The methionine that opens the target's chain was the most distinctive residue of this site, offering both a greasy side chain and an accessible backbone. The target was the urease accessory protein UreE from Magnetococcales, and its partner was a helical minibinder of 80 residues. All structures and binding outcomes here are computed predictions, not measurements.

Target sequence: MILLTSFADADAPQAVLTLSLTWQERAYSRLQSRLSSGDAVILMLPHGTHLQDGDRLWSDDGRVVQVEAALESLLRVEADDPRLLLRAAYHVGNRHAPLQVGEGFLLLPEDELLAALLRQLGCRVTAVRAPFEAERGAYAGGHHHHDEDEEEGKGHTPHIHAFG

Starting binder: MEEKLEAAARDLLDSGDADRYVRSMEALSREDPAVDPALARKLAPVFTQLKKDEEASDEFIRGVVMAFLEENIEKVRAAQ

The two are predicted to dock like this:
Amino acid sequence: MILLTSFADADAPQAVLTLSLTWQERAYSRLQSRLSSGDAVILMLPHGTHLQDGDRLWSDDGRVVQVEAALESLLRVEADDPRLLLRAAYHVGNRHAPLQVGEGFLLLPEDELLAALLRQLGCRVTAVRAPFEAERGAYAGGHHHHDEDEEEGKGHTPHIHAFG
Amino acid sequence: MEEKLEAAARDLLDSGDADRYVRSMEALSREDPAVDPALARKLAPVFTQLKKDEEASDEFIRGVVMAFLEENIEKVRAAQ
Repeated sequence: MILLTSFADADAPQAVLTLSLTWQERAYSRLQSRLSSGDAVILMLPHGTHLQDGDRLWSDDGRVVQVEAALESLLRVEADDPRLLLRAAYHVGNRHAPLQVGEGFLLLPEDELLAALLRQLGCRVTAVRAPFEAERGAYAGGHHHHDEDEEEGKGHTPHIHAFG
Repeated sequence: MEEKLEAAARDLLDSGDADRYVRSMEALSREDPAVDPALARKLAPVFTQLKKDEEASDEFIRGVVMAFLEENIEKVRAAQ
């Protein structure tokens, strides 16, 4: 059992262990997971921690663990017209779906209804396996409360249904 | 021995008494050297912190205790 309790400083040794986490998993300061080696780990990081790809953590046994963004099943959205991508982002946001804004593309979790809508708008929509980092809201580093009981570590999704 | 390890873990979850848990696990380690009391000494402060933590669900806390239990059971089985 390995405990991850703090970020490694700049002087820490090179990471010899890897922790692969999805975008949702990286939002938890309390998480039970496994290293790429198979060792069981427990995250006990400061509240409000959001892990990023490449973050380095101290283990309680003095080793350094590197966080990697896991590959996820996503939709990649492209369009030749920049206005069309803006409209696509608006529709995804209007449904309260998470969205990554890239240069000339969008990424979002697989969703057949959104895929069909975005294709009807005229976007190219392809399924990809890629790391994911959703656009944060205006309160990046804070937290969002919903009357639908979003709680960290309980496995509840924040966007059960978006546009009523 | 596995039944005694399971009972100690259940008592921790039911009572919340981390100090009693450590004492029980130290006693079990004297009965069977394959029982690792260092795991109990690591779990106790973690459990105490998690019980005060609004971000730690009861399901998460149970999962942590079960992971420590399973590691001790594996050590006992490996010693047979």

In the first working design, binder Lys42 and Glu71 hydrogen bonded to the backbone of target Met1. Helices 3 and 4 laid mostly hydrophobic side chains against the target's strands, while the loop between them brought Asp53 and Glu55 to target Ser29, Arg30 and His47. Below, residues belong to the binder unless marked as the target's.

## Variant 1: positions 60 and 68

With leucine in place of Phe60 and isoleucine in place of Phe68, predicted binding moved sharply downward from the working design. Phe60 had lain across target Arg30, Leu31 and Gln32, and Phe68 against target Met1. The variant could not be placed reliably. Smaller side chains may have covered those surfaces poorly, though neither mutation was tested alone.

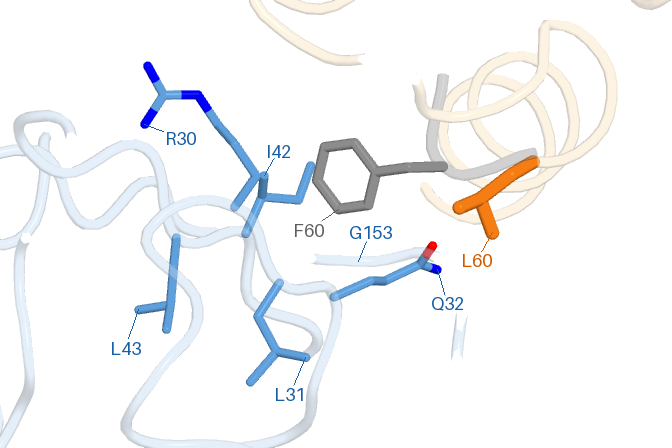
Leucine (orange) in place of Phe60 (gray), overlaid on the earlier pose near target Arg30, Leu31 and Gln32 (blue). In every panel, a dashed line is a polar contact in that particular model; only those that persist from model to model count as bonds in the text.

## Variant 2: positions 46 and 60

The variant with phenylalanine in place of Val46 and methionine in place of Phe60 was predicted to engage the target far less strongly than the working design. Val46 had fitted against target Leu3 and Met44, where a ring may have been too bulky, while methionine lacked Phe60's flat face. No dependable complex emerged to check either idea.

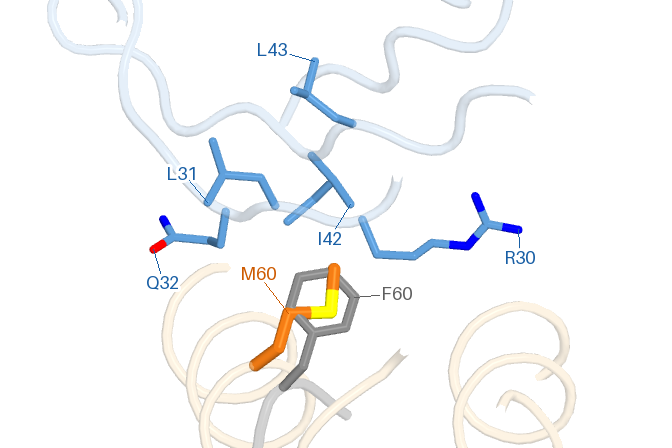
Methionine in place of Phe60, near target Arg30, Leu31, Gln32 and Ile42.

## Variant 3: positions 42, 45 and 55

The computed outcome of isoleucine in place of Lys42, lysine in place of Pro45 and aspartate in place of Glu55 was a loss of binding. Isoleucine could replace neither lysine's hydrogen bond to target Met1 nor its salt bridge with target Asp60, a plausible cause. Val46 and Gln49 also lost packing, although Glu70 gained a salt bridge with target Arg34. Asp55 kept target His47 and exchanged target Ser29 for Arg30, and position 45 had no lasting contact either way.

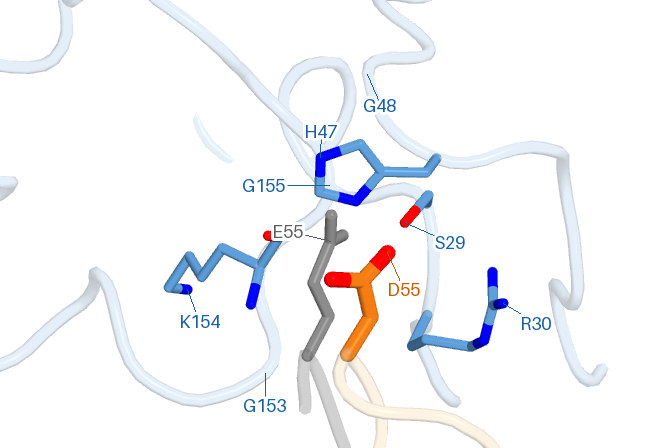
Aspartate in place of Glu55, near target Ser29, Arg30 and His47.

## Variant 4: positions 42, 55 and 64

With glutamate in place of Lys42, arginine in place of Glu55 and lysine in place of Val64, modelled binding was far worse than that of the working design. There was no trustworthy pose, but the old contacts suggested trouble: an acid facing target Asp60, a base near target Arg30, and a charge where valine had met the hydrophobic target Ile42.

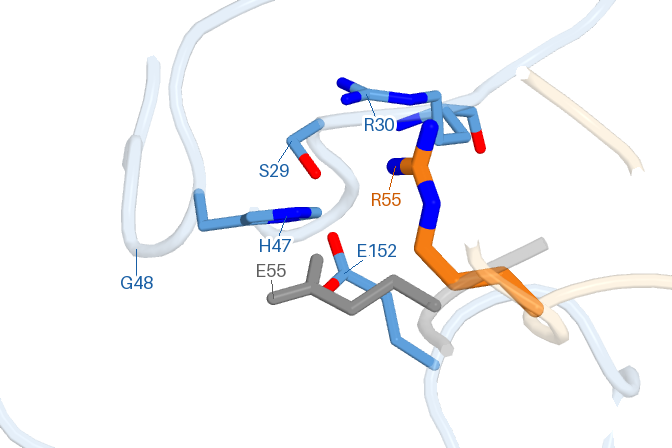
Arginine in place of Glu55, overlaid on the earlier pose near target Ser29, Arg30 and His47.

## Variant 5: positions 57 and 58

With glycine in place of Ser57 and proline in place of Asp58, predicted binding moved upward, and this became the working design. Contacts did not explain it: Ser57 had only grazed target Lys154, and neither new residue held the target. Glycine's flexibility and proline's liking for helix starts may have suited the turn into helix 4.

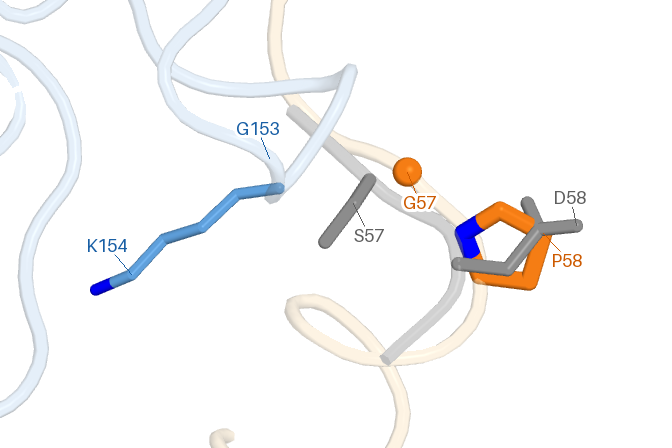
Glycine in place of Ser57 and proline in place of Asp58, near target Gly153 and Lys154.

## Variant 6: positions 49 and 60

The variant with lysine in place of Gln49 and glutamine in place of Phe60 was expected to engage far less strongly than the working design. Gln49 had rested on target Met44, and Phe60 on the target strand from Arg30 to Gln32. No convincing arrangement was found, perhaps because both packing positions had become more polar.

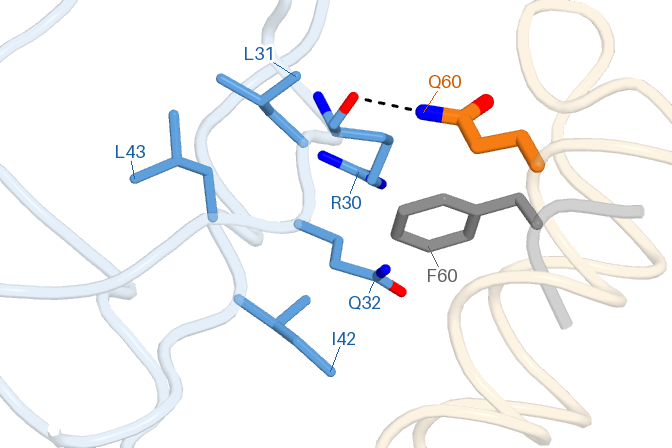
Glutamine in place of Phe60, near target Arg30, Leu31 and Gln32.

## Variant 7: positions 39 and 63

Isoleucine in place of Leu39 and tyrosine in place of Gly63 brought a large predicted loss of binding. Position 39 made no regular contact before or after. Gly63 had sat just within reach of target Gln32, whereas tyrosine met target Ile160 in a shifted pose that separated Phe60 from target Gln32. The original arrangement probably lacked room for the ring.

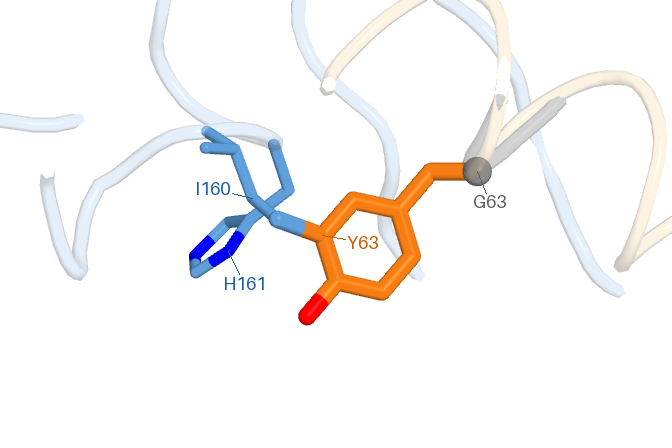
Tyrosine in place of Gly63, near target Ile160 and His161, with the old binder overlaid on the new pose.

## Variant 8: positions 60 and 67

With asparagine in place of Phe60 and glutamate in place of Ala67, computed binding was far worse than the working design's. Alanine had brushed target Met1 and Gln32, while glutamate leaned on target Met1 and formed a salt bridge with target Arg34. The binder shifted and Leu50 reached target Arg30, but Asn60 held nothing. The new contacts apparently could not make up for the missing ring.

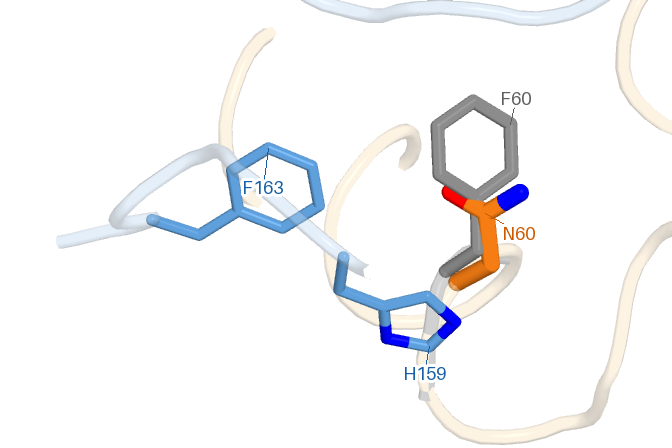
Asparagine in place of Phe60, near target His159 and Phe163, with the old binder overlaid on the new pose.

## Variant 9: positions 55 and 67

With arginine in place of Glu55 and serine in place of Ala67, modelled binding fell steeply. Arg55 kept its contacts with target His47 but lost the hydrogen bond to target Ser29. Ser67 and the backbone of Gly63 both gained hydrogen bonds to target Gln32, so contacts alone hardly explained the fall. A positive charge near target Arg30 may have been the cost.

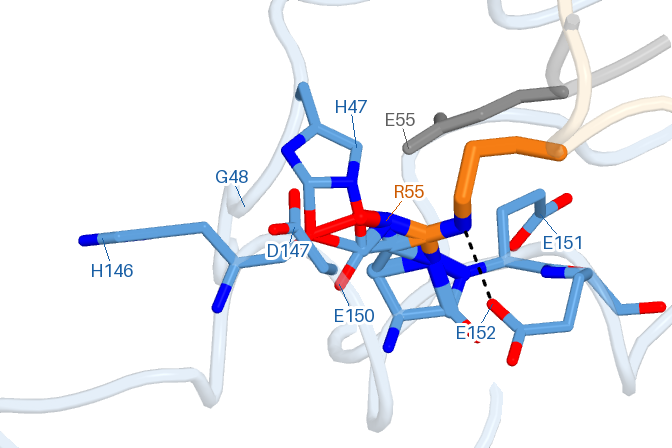
Arginine in place of Glu55, near target His47, Gly48 and Glu152.

## Variant 10: positions 10, 51 and 55

The variant with tyrosine in place of Arg10, arginine in place of Lys51 and aspartate in place of Glu55 was predicted to engage more strongly than the working design, and replaced it. Positions 10 and 51 stayed off the target. The shorter acid gave up target Ser29, kept target His47 and settled against target Arg30. Phe60 extended onto target Ile42 and Met44, and Leu43 gained packing against target Met1 as Phe68 lost it.

A closer fit around Phe60 may have helped. Asp55 could not take sole credit, having also appeared, with different companions, in the losing variant 3.

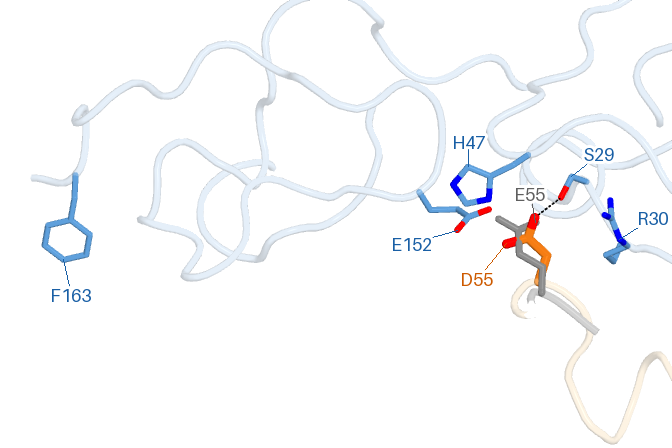
Aspartate in place of Glu55, with target Ser29, Arg30 and His47 nearby.

## Variant 11: positions 43, 56 and 60

The predicted outcome of tyrosine in place of Leu43, arginine in place of Ala56 and serine in place of Phe60 was a large loss of binding. The binder found no reliable position. Serine was presumably too small to cover Phe60's patch, tyrosine may have crowded target Met1, and arginine put a like charge where alanine had skimmed target Arg30.

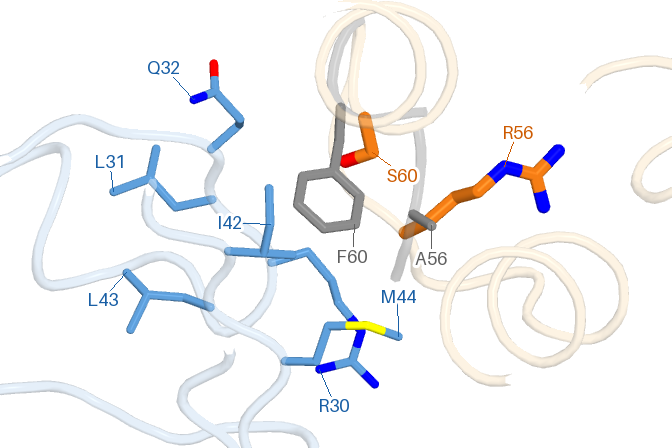
Serine in place of Phe60 and arginine in place of Ala56, overlaid on the earlier pose near target Arg30, Ile42 and Met44.

## Variant 12: positions 34 and 37

With glycine in place of Ala34 and valine in place of Pro37, computed binding was better than the working design's, and both mutations were carried forward. Neither position touched the target consistently before or after, so direct contacts gave no explanation. An effect on how the loop led into helix 3 was one possibility.

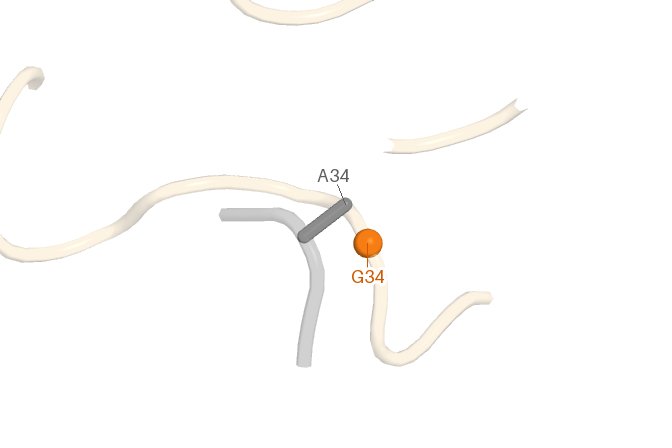
Glycine in place of Ala34, with no target residue close enough to show.

## Variant 13: positions 43 and 46

With isoleucine in place of Leu43 and lysine in place of Val46, predicted binding dropped far below the working design's. The old residues had met target Met1 and Leu3, respectively, and the variant's placement was uncertain. Burying lysine there would probably have been costly, and isoleucine's branching may also have disturbed the helix.

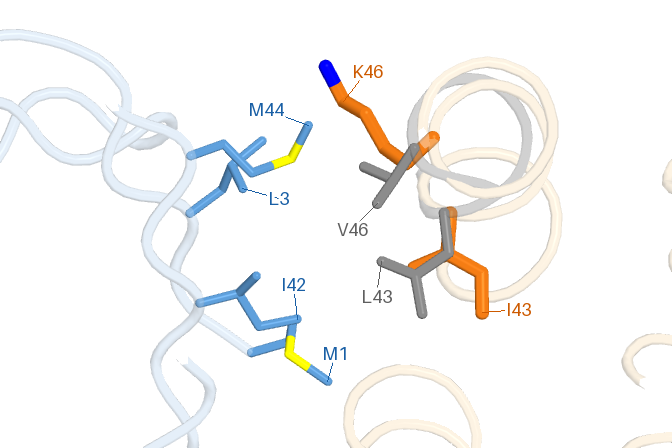
Lysine in place of Val46 and isoleucine in place of Leu43, near target Met1, Leu3, Ile42 and Met44.

## Variant 14: positions 63 and 68

The variant with tyrosine in place of Gly63 and lysine in place of Phe68 was modelled as engaging far less strongly than the working design. Gly63 had only light contact with target Gln32, as had Phe68 with target Met1, yet no clear pose survived. Crowding at 63 would agree with variant 7, though lysine could also have disrupted hydrophobic packing.

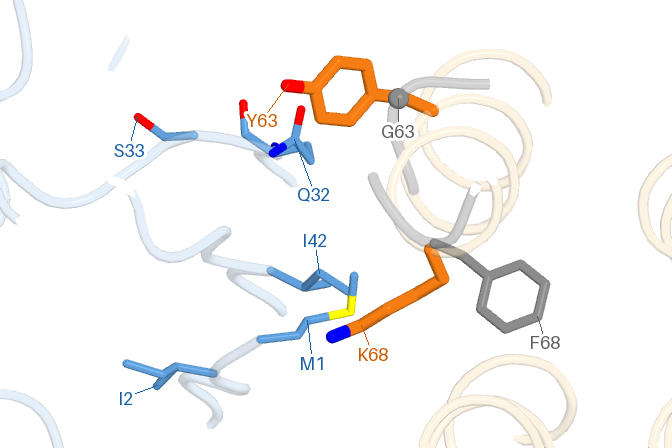
Tyrosine in place of Gly63 and lysine in place of Phe68, overlaid on the earlier pose near target Met1, Gln32 and Ile42.

## Variant 15: positions 60 and 68

Tyrosine in place of Phe60 and leucine in place of Phe68 produced a large computed loss of binding. Tyr60 hydrogen bonded to the backbone of target Leu43 but lost target Gln32 and Met44, while Leu68 lay against target Met1 and Ile42. The binder shifted, taking Leu39 off target Met1 and costing Lys42 its hold on target Met1 and Leu3. Accommodating the hydroxyl may have displaced helix 3.

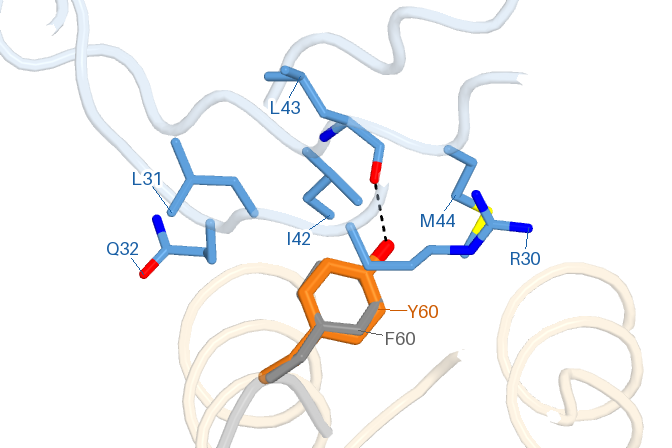
Tyrosine in place of Phe60, near target Arg30, Leu31, Ile42 and Leu43.

## Variant 16: positions 60 and 68

With leucine in place of both Phe60 and Phe68, predicted binding was worse than the working design's. Leu60 kept target Arg30, Leu31 and Gln32 but fell short of target Ile42 and Met44. Leu68, like its predecessor, only grazed target Met1. Val46 picked up target Met44 and Val64 target Gln32, while Asp55 lost target Arg30. Since variant 15 also carried Leu68, this milder loss suggested that leucine was better tolerated than tyrosine at 60.

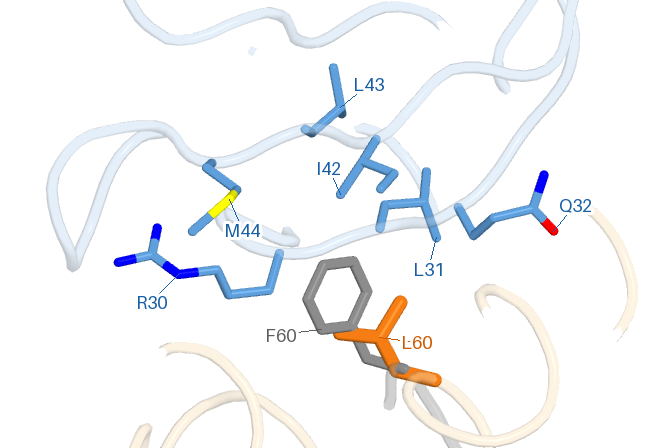
Leucine in place of Phe60, near target Arg30, Gln32, Ile42 and Met44.

## Variant 17: positions 42 and 46

With alanine in place of Lys42 and threonine in place of Val46, modelled binding moved sharply downward. Alanine kept none of lysine's contacts with target Met1, Leu3 and Asp60, and Thr46 met target Met44 instead of Leu3. In the altered pose, Phe68 regained target Met1, but Leu39 and Leu43 left it, and Asp53 stopped packing against target Arg30. Helix 3 had probably lost an anchor.

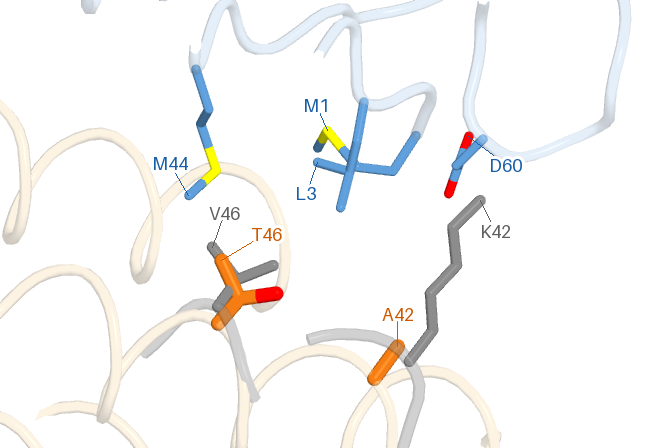
Alanine in place of Lys42 and threonine in place of Val46, near target Met1, Leu3, Met44 and Asp60.

## What the predictions favored

The best design overall was variant 12, predicted to bind far better than the start, with a confidently modelled interface. It had accumulated Tyr10, Gly34, Val37, Arg51, Asp55, Gly57 and Pro58.

Final binder: MEEKLEAAAYDLLDSGDADRYVRSMEALSREDPGVDVALARKLAPVFTQLRKDEDAGPEFIRGVVMAFLEENIEKVRAAQ

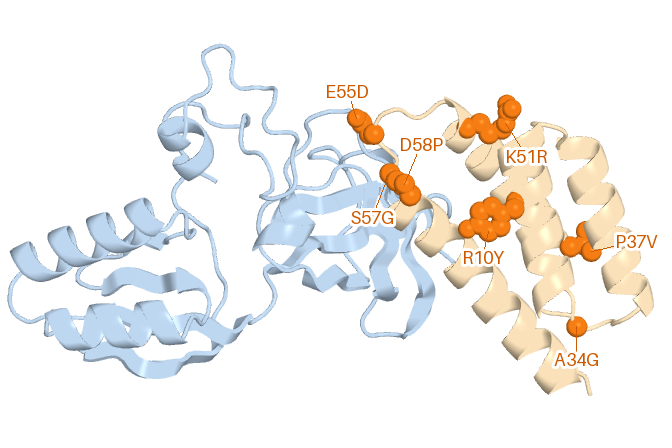
The whole final complex, with the target pale blue, the binder pale orange and the mutated side chains as orange spheres.

The predictions favored keeping the central contacts and adjusting their surroundings, since Asp55 was the only retained mutation in steady contact with the target. Mutations always came in groups, so preferences at single positions remained inferences.

The favored centerpiece was phenylalanine at 60, spanning target Arg30, Leu31, Gln32, Ile42 and Met44. Around it were aliphatic side chains: Leu39 and Leu43 on target Met1, Val46 on target Leu3, Val64 on target Ile42 and little Ala67 on target Gln32. Gln49 added cover for target Met44.

At the rim, the predictions favored lysine at 42 for target Asp60 and the Met1 backbone, acids at 53 and 55 for target Arg30 and His47, and glutamates at 70 and 71 for target Arg34 and Met1. They disfavored variants that replaced Phe60 or Lys42, put bulk at 63, made 55 positive or introduced charge at 46 or 64, even when new hydrogen bonds or salt bridges appeared in return.